# A minibinder against the ribonuclease P protein component

The surface this binder covers is formed by a helix, the strands beside it and a nearby loop, with hydrophobic side chains set among arginines and a lysine. It belongs to the ribonuclease P protein component from Actinomycetota. The binder has 94 residues and meets the target with its third and fourth helices. All structures here are models, so every effect on binding is predicted rather than measured.

Target sequence: MLPAQYRMTRSTEFGATVSRGTRAAQPDLVLYTLRSDETGEPGPRVGLIVSKAVGNAVVRHRVSRRLRHAARGILERLDSRDRVVIRALPRSRDAGTQRFEQELHTALDRIHARTITARNGAPS

Starting binder sequence: DEEDLERVRRFAREAMGIIKKMAPGDKKYYRRLRRLYDRVDEDNLDEILRQMMEVVVEYIMDYEDNEEAQEEAFELLDQIREFRARRRRRRRRQ

Backbone model:
Amino acid sequence: MLPAQYRMTRSTEFGATVSRGTRAAQPDLVLYTLRSDETGEPGPRVGLIVSKAVGNAVVRHRVSRRLRHAARGILERLDSRDRVVIRALPRSRDAGTQRFEQELHTALDRIHARTITARNGAPS
Amino acid sequence: DEEDLERVRRFAREAMGIIKKMAPGDKKYYRRLRRLYDRVDEDNLDEILRQMMEVVVEYIMDYEDNEEAQEEAFELLDQIREFRARRRRRRRRQ
């Protein structure tokens, strides 16, 4: 399970992360990441959005639990300034924790590749 | 660009409609969107869109009881992101 200190709880953090963050879509989830220099709460912070499109309350709790477990696998790749939102897609109701973890790593790799390219100024 | 201006105004009206559906008694987030709608101008479209996305997401997370409206809100956010991306591609060609 994702420890409470890493859970995103403020709606303003969700808003900033989704609106200003870098987005990477996977088959079962969408990952949003934002690097923030604000000195509020220490991070990293990970938030989940699991809507009715995923299923009923039982299914949504199951998906949320699997996502929190999978999110532990990417914590080492984050630092205190990172804010991450994971939005579950409808297919996620049939995805296991290992698949979620794999997709989170892939999505993060894609986001990091774009960040490095932008920082170095795209090839000439 | 009048076409882009009208599209952004429509996004704002759609966002206000979703918020009214989720919590019709709350005026705070609705008023924030109304102010954004009133401020739309050809020079600030991207900033208005970004701020609209912030308001909509904040509202969703504060008022989680209406799941149908949440799906409509995320569909709108995806449309807004796509629109911003298409505008960026067009502006690079100019």

Each candidate carries one or more replacements and is compared with the parent sequence, the best design up to that point.

## Helix 3 and the start of the target helix

Candidate 1, E58L/M61S, is far inferior by the score. In the parent sequence, binder Glu58 rests against target Ser11 and Thr12, while binder Met61 reaches target Ser11, Phe14 and Ile49. With both replaced, the binder has no reliable modeled placement. Serine probably covers the hydrophobic Phe14 and Ile49 poorly, but either replacement could be responsible.

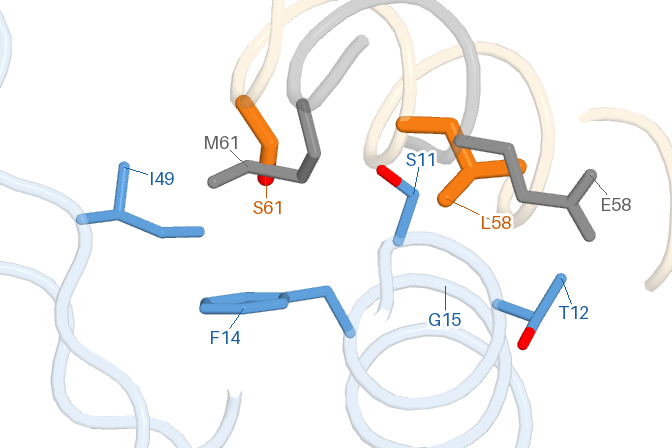
E58L/M61S beside target Ser11, Thr12, Phe14 and Ile49, with old side chains gray, new ones orange and target residues blue. Throughout, dashed lines are the polar contacts of just the one model drawn; the discussion ignores those that don't recur across predictions.

Candidate 2 carries E58A alone and is predicted to diminish binding. Alanine removes most of the side chain that lies on target Ser11 and Thr12, and again the docking is uncertain. Glutamate's length and polarity may suit these two hydroxyl-bearing residues.

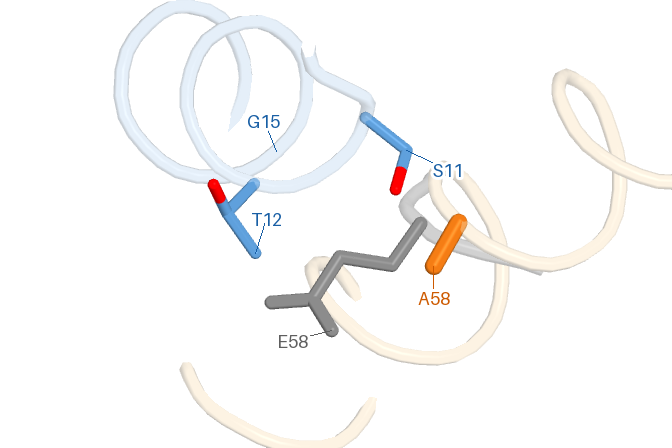
E58A with target Ser11, Thr12 and Gly15.

## Helix 4 and the target strands

Candidate 3, E71R/F74L/R84Y, scores about level with the parent sequence. Binder Phe74 lies against target Ile49 and Arg87, whereas the smaller leucine keeps only Arg87. Binder positions 71 and 84 go from grazing the target to having no stable contact, and binder Leu77 picks up target Val18. The gains and losses may cancel, and the replacements are not kept.

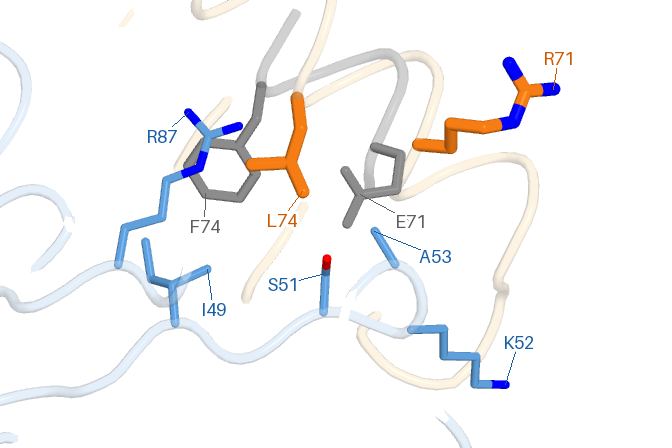
F74L and E71R near target Ile49, Lys52, Ala53 and Arg87.

## Helix 3 along the target helix

Candidate 4 introduces E54Y, which is predicted to diminish binding sharply. Binder Glu54 sits over target Gly15 and forms a salt bridge with target Arg20; the tyrosine version yields no trustworthy complex. Glycine lets a neighboring helix approach closely, so an aromatic ring may be too bulky here.

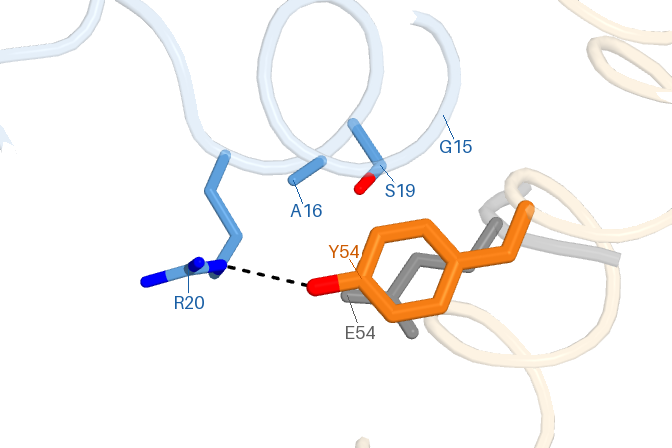
E54Y with target Gly15, Ala16, Ser19 and Arg20.

Candidate 5, E54D, is also far inferior by the score. The charge is retained, yet the binder cannot be placed with confidence. Aspartate holds its carboxylate nearer the backbone, perhaps pressing it into the tight space at target Gly15 without reaching Arg20 well.

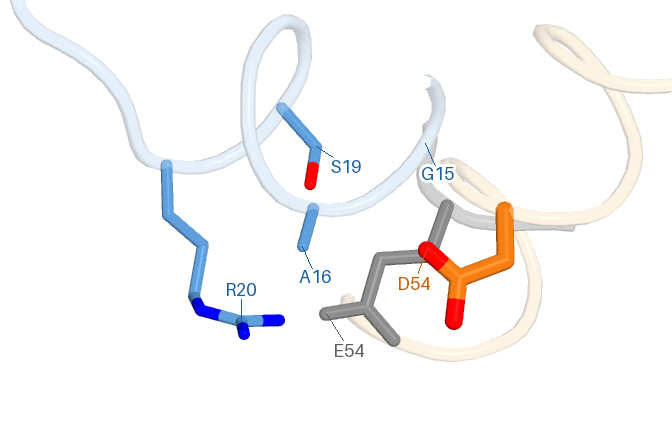
E54D opposite target Gly15 and Arg20.

Candidate 6, R50T/M61V, is predicted to boost binding greatly and becomes the parent sequence. Binder Arg50 touches target Ser19 and Arg20, bringing two positive charges together; threonine keeps the Arg20 contact without that repulsion. Binder Val61 retains target Ser11 and Phe14 but gives up Ile49, and binder Asp78 loses its salt bridge to target Arg87. Charge relief and a compact, less flexible hydrophobic side chain could both contribute.

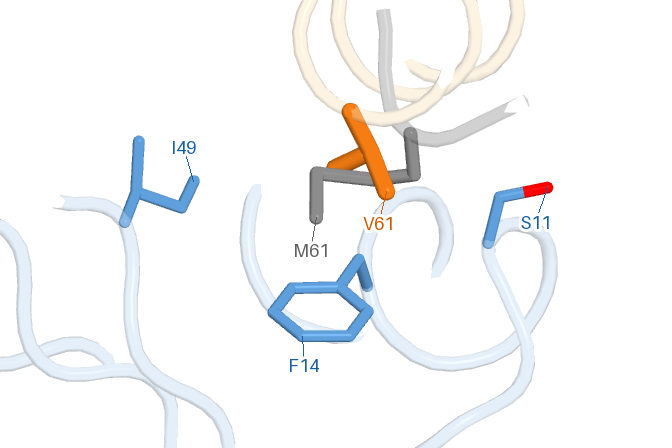
M61V against target Ser11, Phe14 and Ile49.

With V61S, candidate 7 is far inferior by the score. Valine's contacts with target Ser11 and Phe14 give way to a complex with no dependable arrangement. Serine is smaller and polar, so this single replacement suggests that Phe14 needs a nonpolar partner.

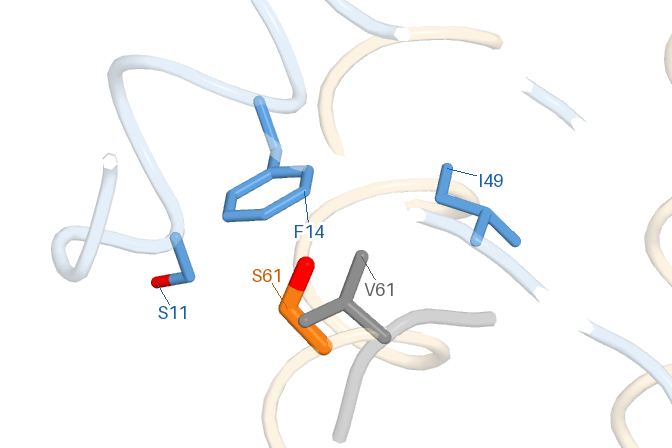
V61S beside target Ser11, Phe14 and Ile49.

Candidate 8 combines E58R/E67L and is predicted to diminish binding. Binder Arg58 still touches target Ser11 and Thr12 and adds a hydrogen bond to Ser11. On helix 4, binder Leu67 keeps target Lys52 and adds target Ala53. The extra contacts do not explain the result, though removing two acids and adding a base may be costly against so positive a surface.

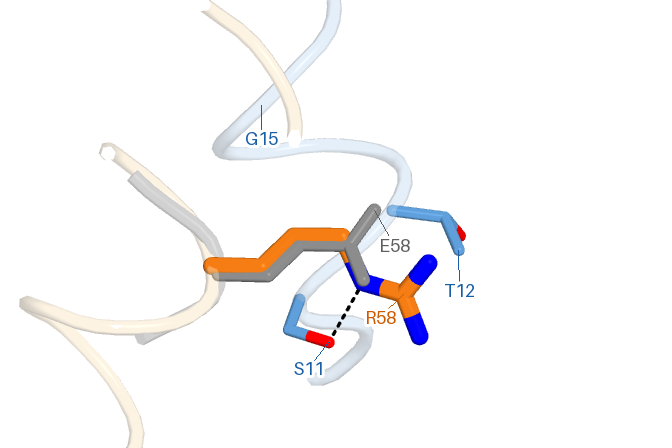
E58R with target Ser11, Thr12 and Gly15.

## Where the target helix meets the strands

Candidate 9, E64A/F74Y/R81K, is inferior by a wide margin in the score. Binder loop position 64 has no lasting contact in either form, and binder Tyr74 touches target Ile49 and Arg87 as phenylalanine does. Binder Arg81 hydrogen bonds to the backbone of target Val18 and Gly21; lysine adds the target's Ser19 backbone and Tyr32 but remains a positive residue against target Arg23. Binder Asp78 regains target Arg87, while binder Glu54 leaves target Gly15. These mixed changes point to no single cause.

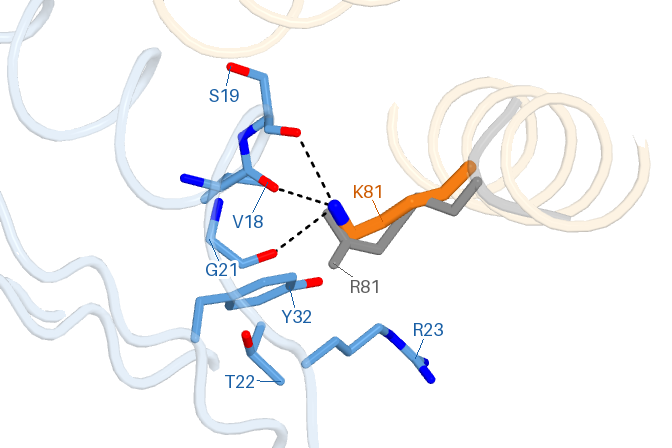
R81K among target Val18, Ser19, Gly21, Arg23 and Tyr32.

In candidate 10, I19V/V61M is predicted to diminish binding. Binder position 19, in helix 1, has no regular contact with the target. Methionine at binder position 61 recovers target Ile49, and binder Asp78 switches its salt bridge from target Arg23 to Arg87. Longer reach is apparently no guarantee of improvement, although I19V could have its own effect within the binder.

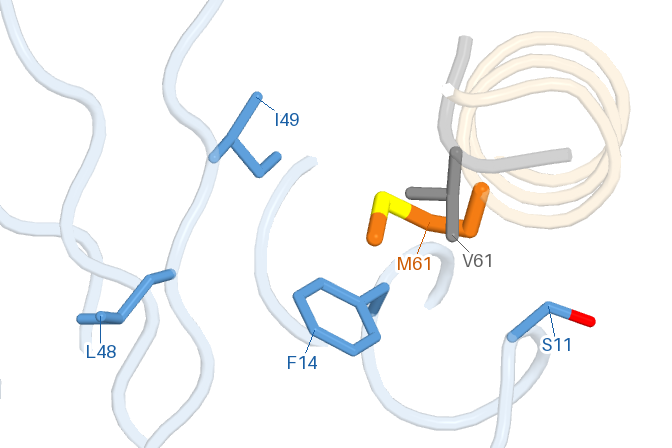
V61M near target Ser11, Phe14, Leu48 and Ile49.

Candidate 11, R81E, is far superior by the score and is carried forward. Arginine's hydrogen bonds to the backbone of target Val18 and Gly21 disappear, but glutamate forms a salt bridge with target Arg23 and a hydrogen bond with target Tyr32. Binder Asp78 moves from Arg23 to target Arg87, so each arginine has its own acid. Binder Thr50 also gains target Ser19, and binder Phe74 gains target Ser51. Turning repulsion into attraction is the likeliest reason for the gain.

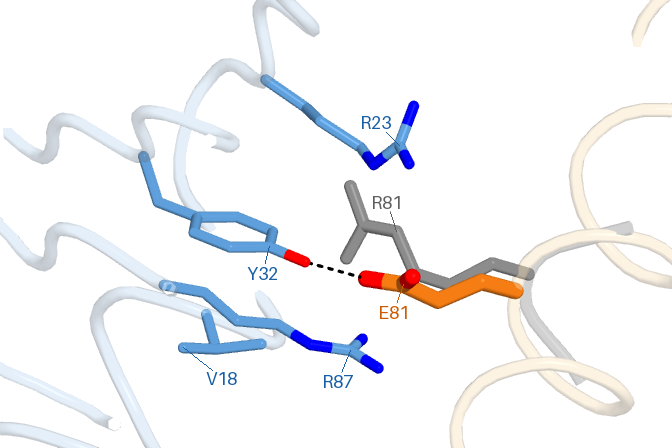
R81E with target Val18, Arg23, Tyr32 and Arg87, the old binder superimposed on the new pose.

Candidate 12, E58H/L77M, is predicted to diminish binding substantially. Binder His58 hydrogen bonds to target Ser11 but loses glutamate's contact with Thr12. Binder Met77 settles against target Arg87, which leucine only brushes. Every candidate that replaces binder Glu58 has so far fared worse, making it a plausible cause, but methionine may share the blame.

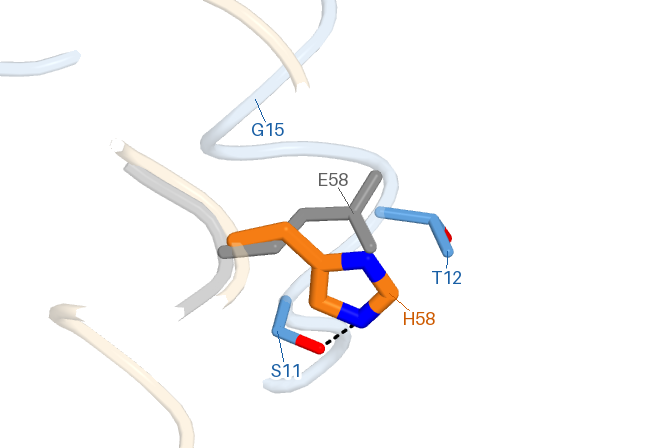
E58H beside target Ser11, Thr12 and Gly15.

T50Y/F74D leaves candidate 13 far inferior by the score. Binder Tyr50 keeps threonine's contacts with target Ser19 and Arg20. Binder Asp74 makes a salt bridge to target Arg87 but abandons target Ile49 and Ser51, while binder Leu77 and Glu81 come to rest on target Arg87 and Arg23, respectively. Another charge pair may be a poor trade for the ring's broad coverage, though the tyrosine's effect cannot be separated.

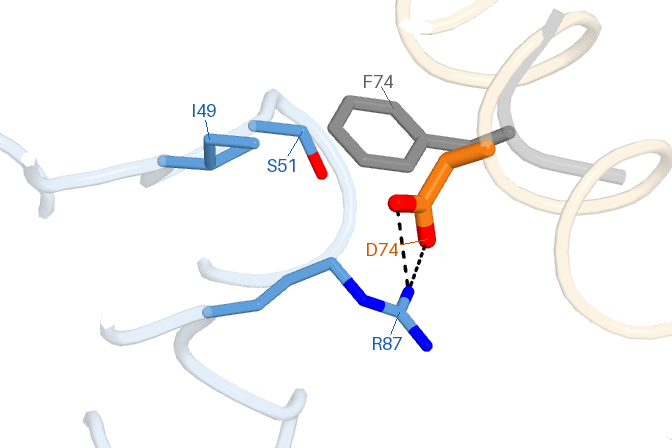
F74D with target Ile49, Ser51 and Arg87.

Candidate 14, M53F/Q70R, is predicted to diminish binding strongly. Binder Met53 touches target Ser19, whereas phenylalanine touches Val18. Binder position 70 shifts its marginal contact from target Ser51 to target Val50. Although binder Glu67 gains a salt bridge to target Arg60, binder Glu54 loses its bridge to target Arg20 and binder Phe74 loses target Arg87. Such scattered changes suggest that the pair disturbs how the helices sit.

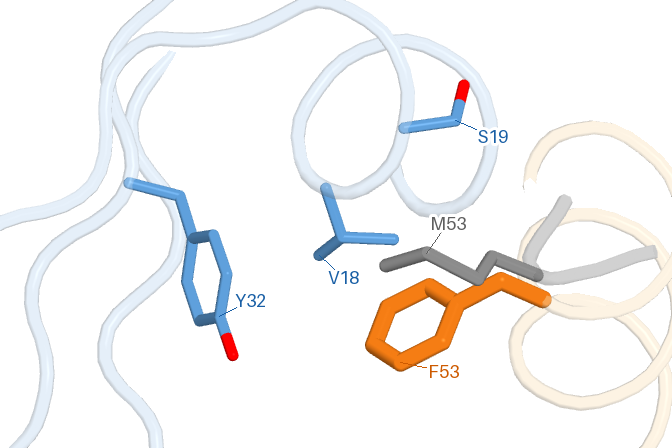
M53F near target Val18, Ser19 and Tyr32.

## The surface around target Gly15 and the interface rim

Candidate 15, L5E/E54A/E67D, is superior by the score, and all three replacements enter the parent sequence. Binder position 5, in helix 1, makes no persistent contact. Binder Ala54 stays on target Gly15 without the salt bridge to Arg20, and binder Asp67 stays on target Lys52 without glutamate's bridge to it. A methyl group may fit over glycine well enough to offset these losses, but the gain belongs to the set.

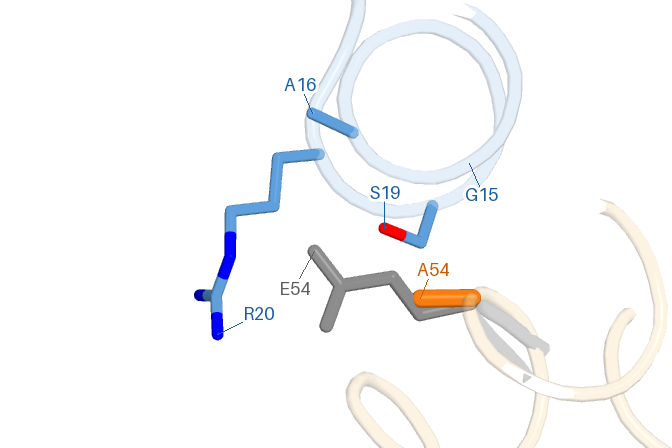
E54A facing target Gly15, Ala16, Ser19 and Arg20.

Candidate 16 carries A54L and is predicted to diminish binding severely. Both side chains contact target Gly15, so the contacts alone do not explain the drop. Crowding is a reasonable inference, consistent with tyrosine at this position. Glutamate may be tolerated because it can bend outward to target Arg20.

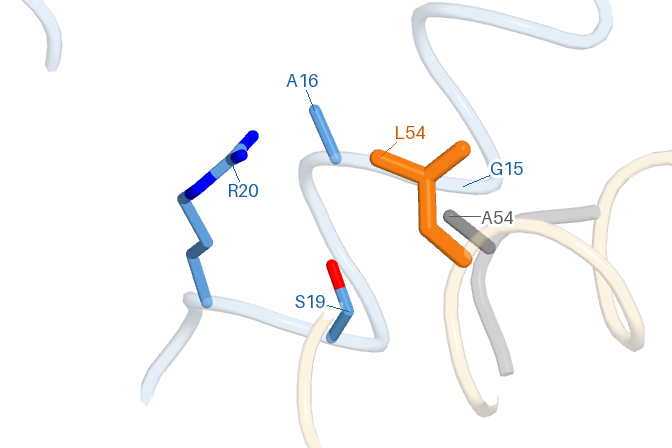
A54L over target Gly15, with Ala16, Ser19 and Arg20 nearby.

For candidate 17, Y30L/A54G/V61I, predicted binding is essentially unchanged, and the parent sequence stays. Binder position 30, in helix 2, has no settled contact with the target. Binder Gly54 only skims target Gly15 and Ser19, while binder Ile61 adds target Ile49 to valine's contacts. The replacements may each be neutral or may offset one another.

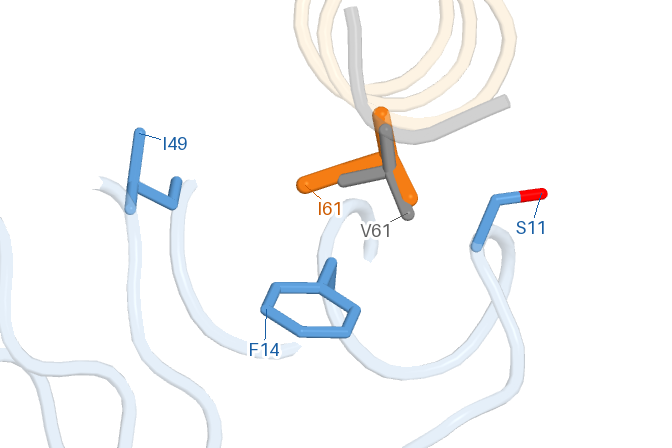
V61I against target Ser11, Phe14 and Ile49.

Candidate 18, D67E, is about equal by the score and is not adopted. Glutamate restores the salt bridge to target Lys52, and binder Glu81 makes additional contact with target Tyr32. The bridge seems to add little, as is common for charge pairs exposed to water. This also suggests that E67D is not the main source of the gain in candidate 15.

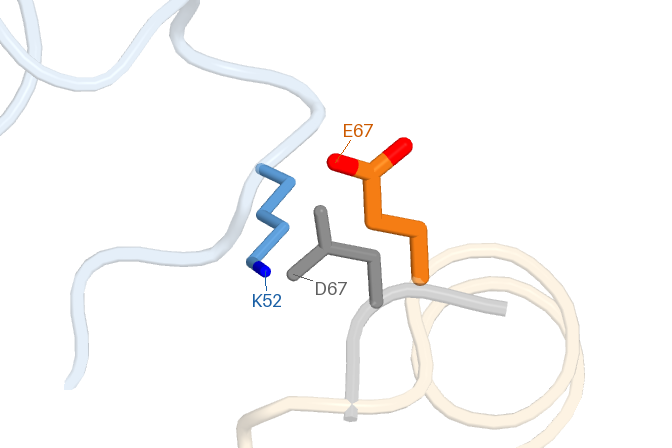
D67E beside target Lys52.

Candidate 19, T50H/L77Q, is far inferior by the score. Binder His50 keeps target Arg20 and exchanges threonine's packing against target Ser19 for a hydrogen bond to its backbone. Binder Gln77 replaces a faint contact with target Arg87 by a hydrogen bond to target Tyr32. The new bonds may not repay the cost of stripping water from these polar groups, but the contacts leave the cause open.

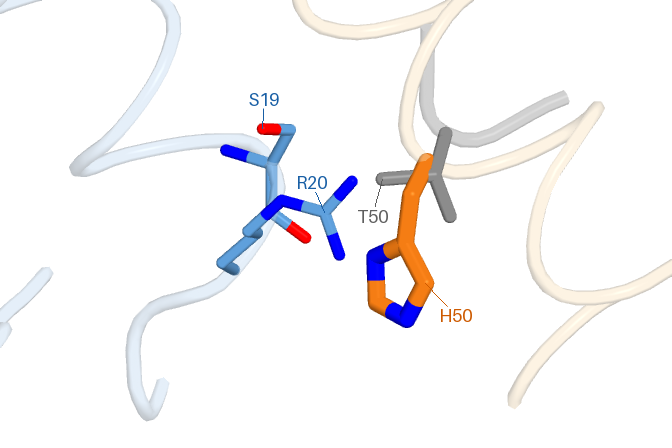
T50H with target Ser19 and Arg20.

## The interface as a whole

The best design is candidate 15, which is far superior to the start by the score and has a confidently modeled interface. It carries L5E/R50T/E54A/M61V/E67D/R81E.

Final binder sequence: DEEDEERVRRFAREAMGIIKKMAPGDKKYYRRLRRLYDRVDEDNLDEILTQMMAVVVEYIVDYEDNDEAQEEAFELLDQIEEFRARRRRRRRRQ

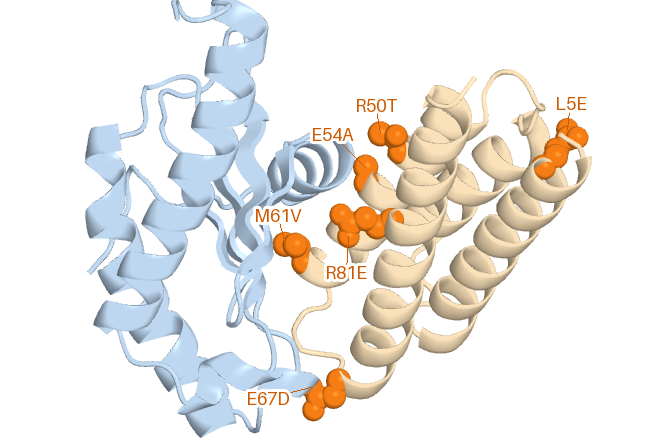
The final complex, with the target pale blue, the binder pale orange and the side chains that differ from the start as orange spheres.

On binder helix 3, the predictions favor a compact nonpolar center: Ala54 over target Gly15, Val57 against target Phe14, Gly15 and Val18, and Val61 on target Ser11 and Phe14, where isoleucine also appears tolerated. Binder Met53 and the small, neutral Thr50 cover target Ser19, with Thr50 also touching Arg20. Acids flank this center, with binder Glu47 pairing with target Arg20, binder Glu58 lying on target Ser11 and Thr12, and binder Asp62 hydrogen bonding to Ser11.

On helix 4, they favor phenylalanine at binder position 74, spanning target Ile49, Ser51 and Arg87, and an acid for each strand arginine: binder Asp78 for target Arg87, and binder Glu81 for target Arg23 and the neighboring Tyr32. At the edges, binder Arg84 bonds to the backbone of target Ser19, and either acid serves at binder position 67.

The predictions most clearly disfavor a positive residue facing target Arg23, serine at binder position 61, leucine, tyrosine or aspartate at 54, and the loss of Glu58. Rings at binder positions 50 and 53 and replacements of Leu77 also fare poorly, though only in combinations. Overall, matching size and charge to this surface appears to matter more than adding hydrogen bonds or salt bridges.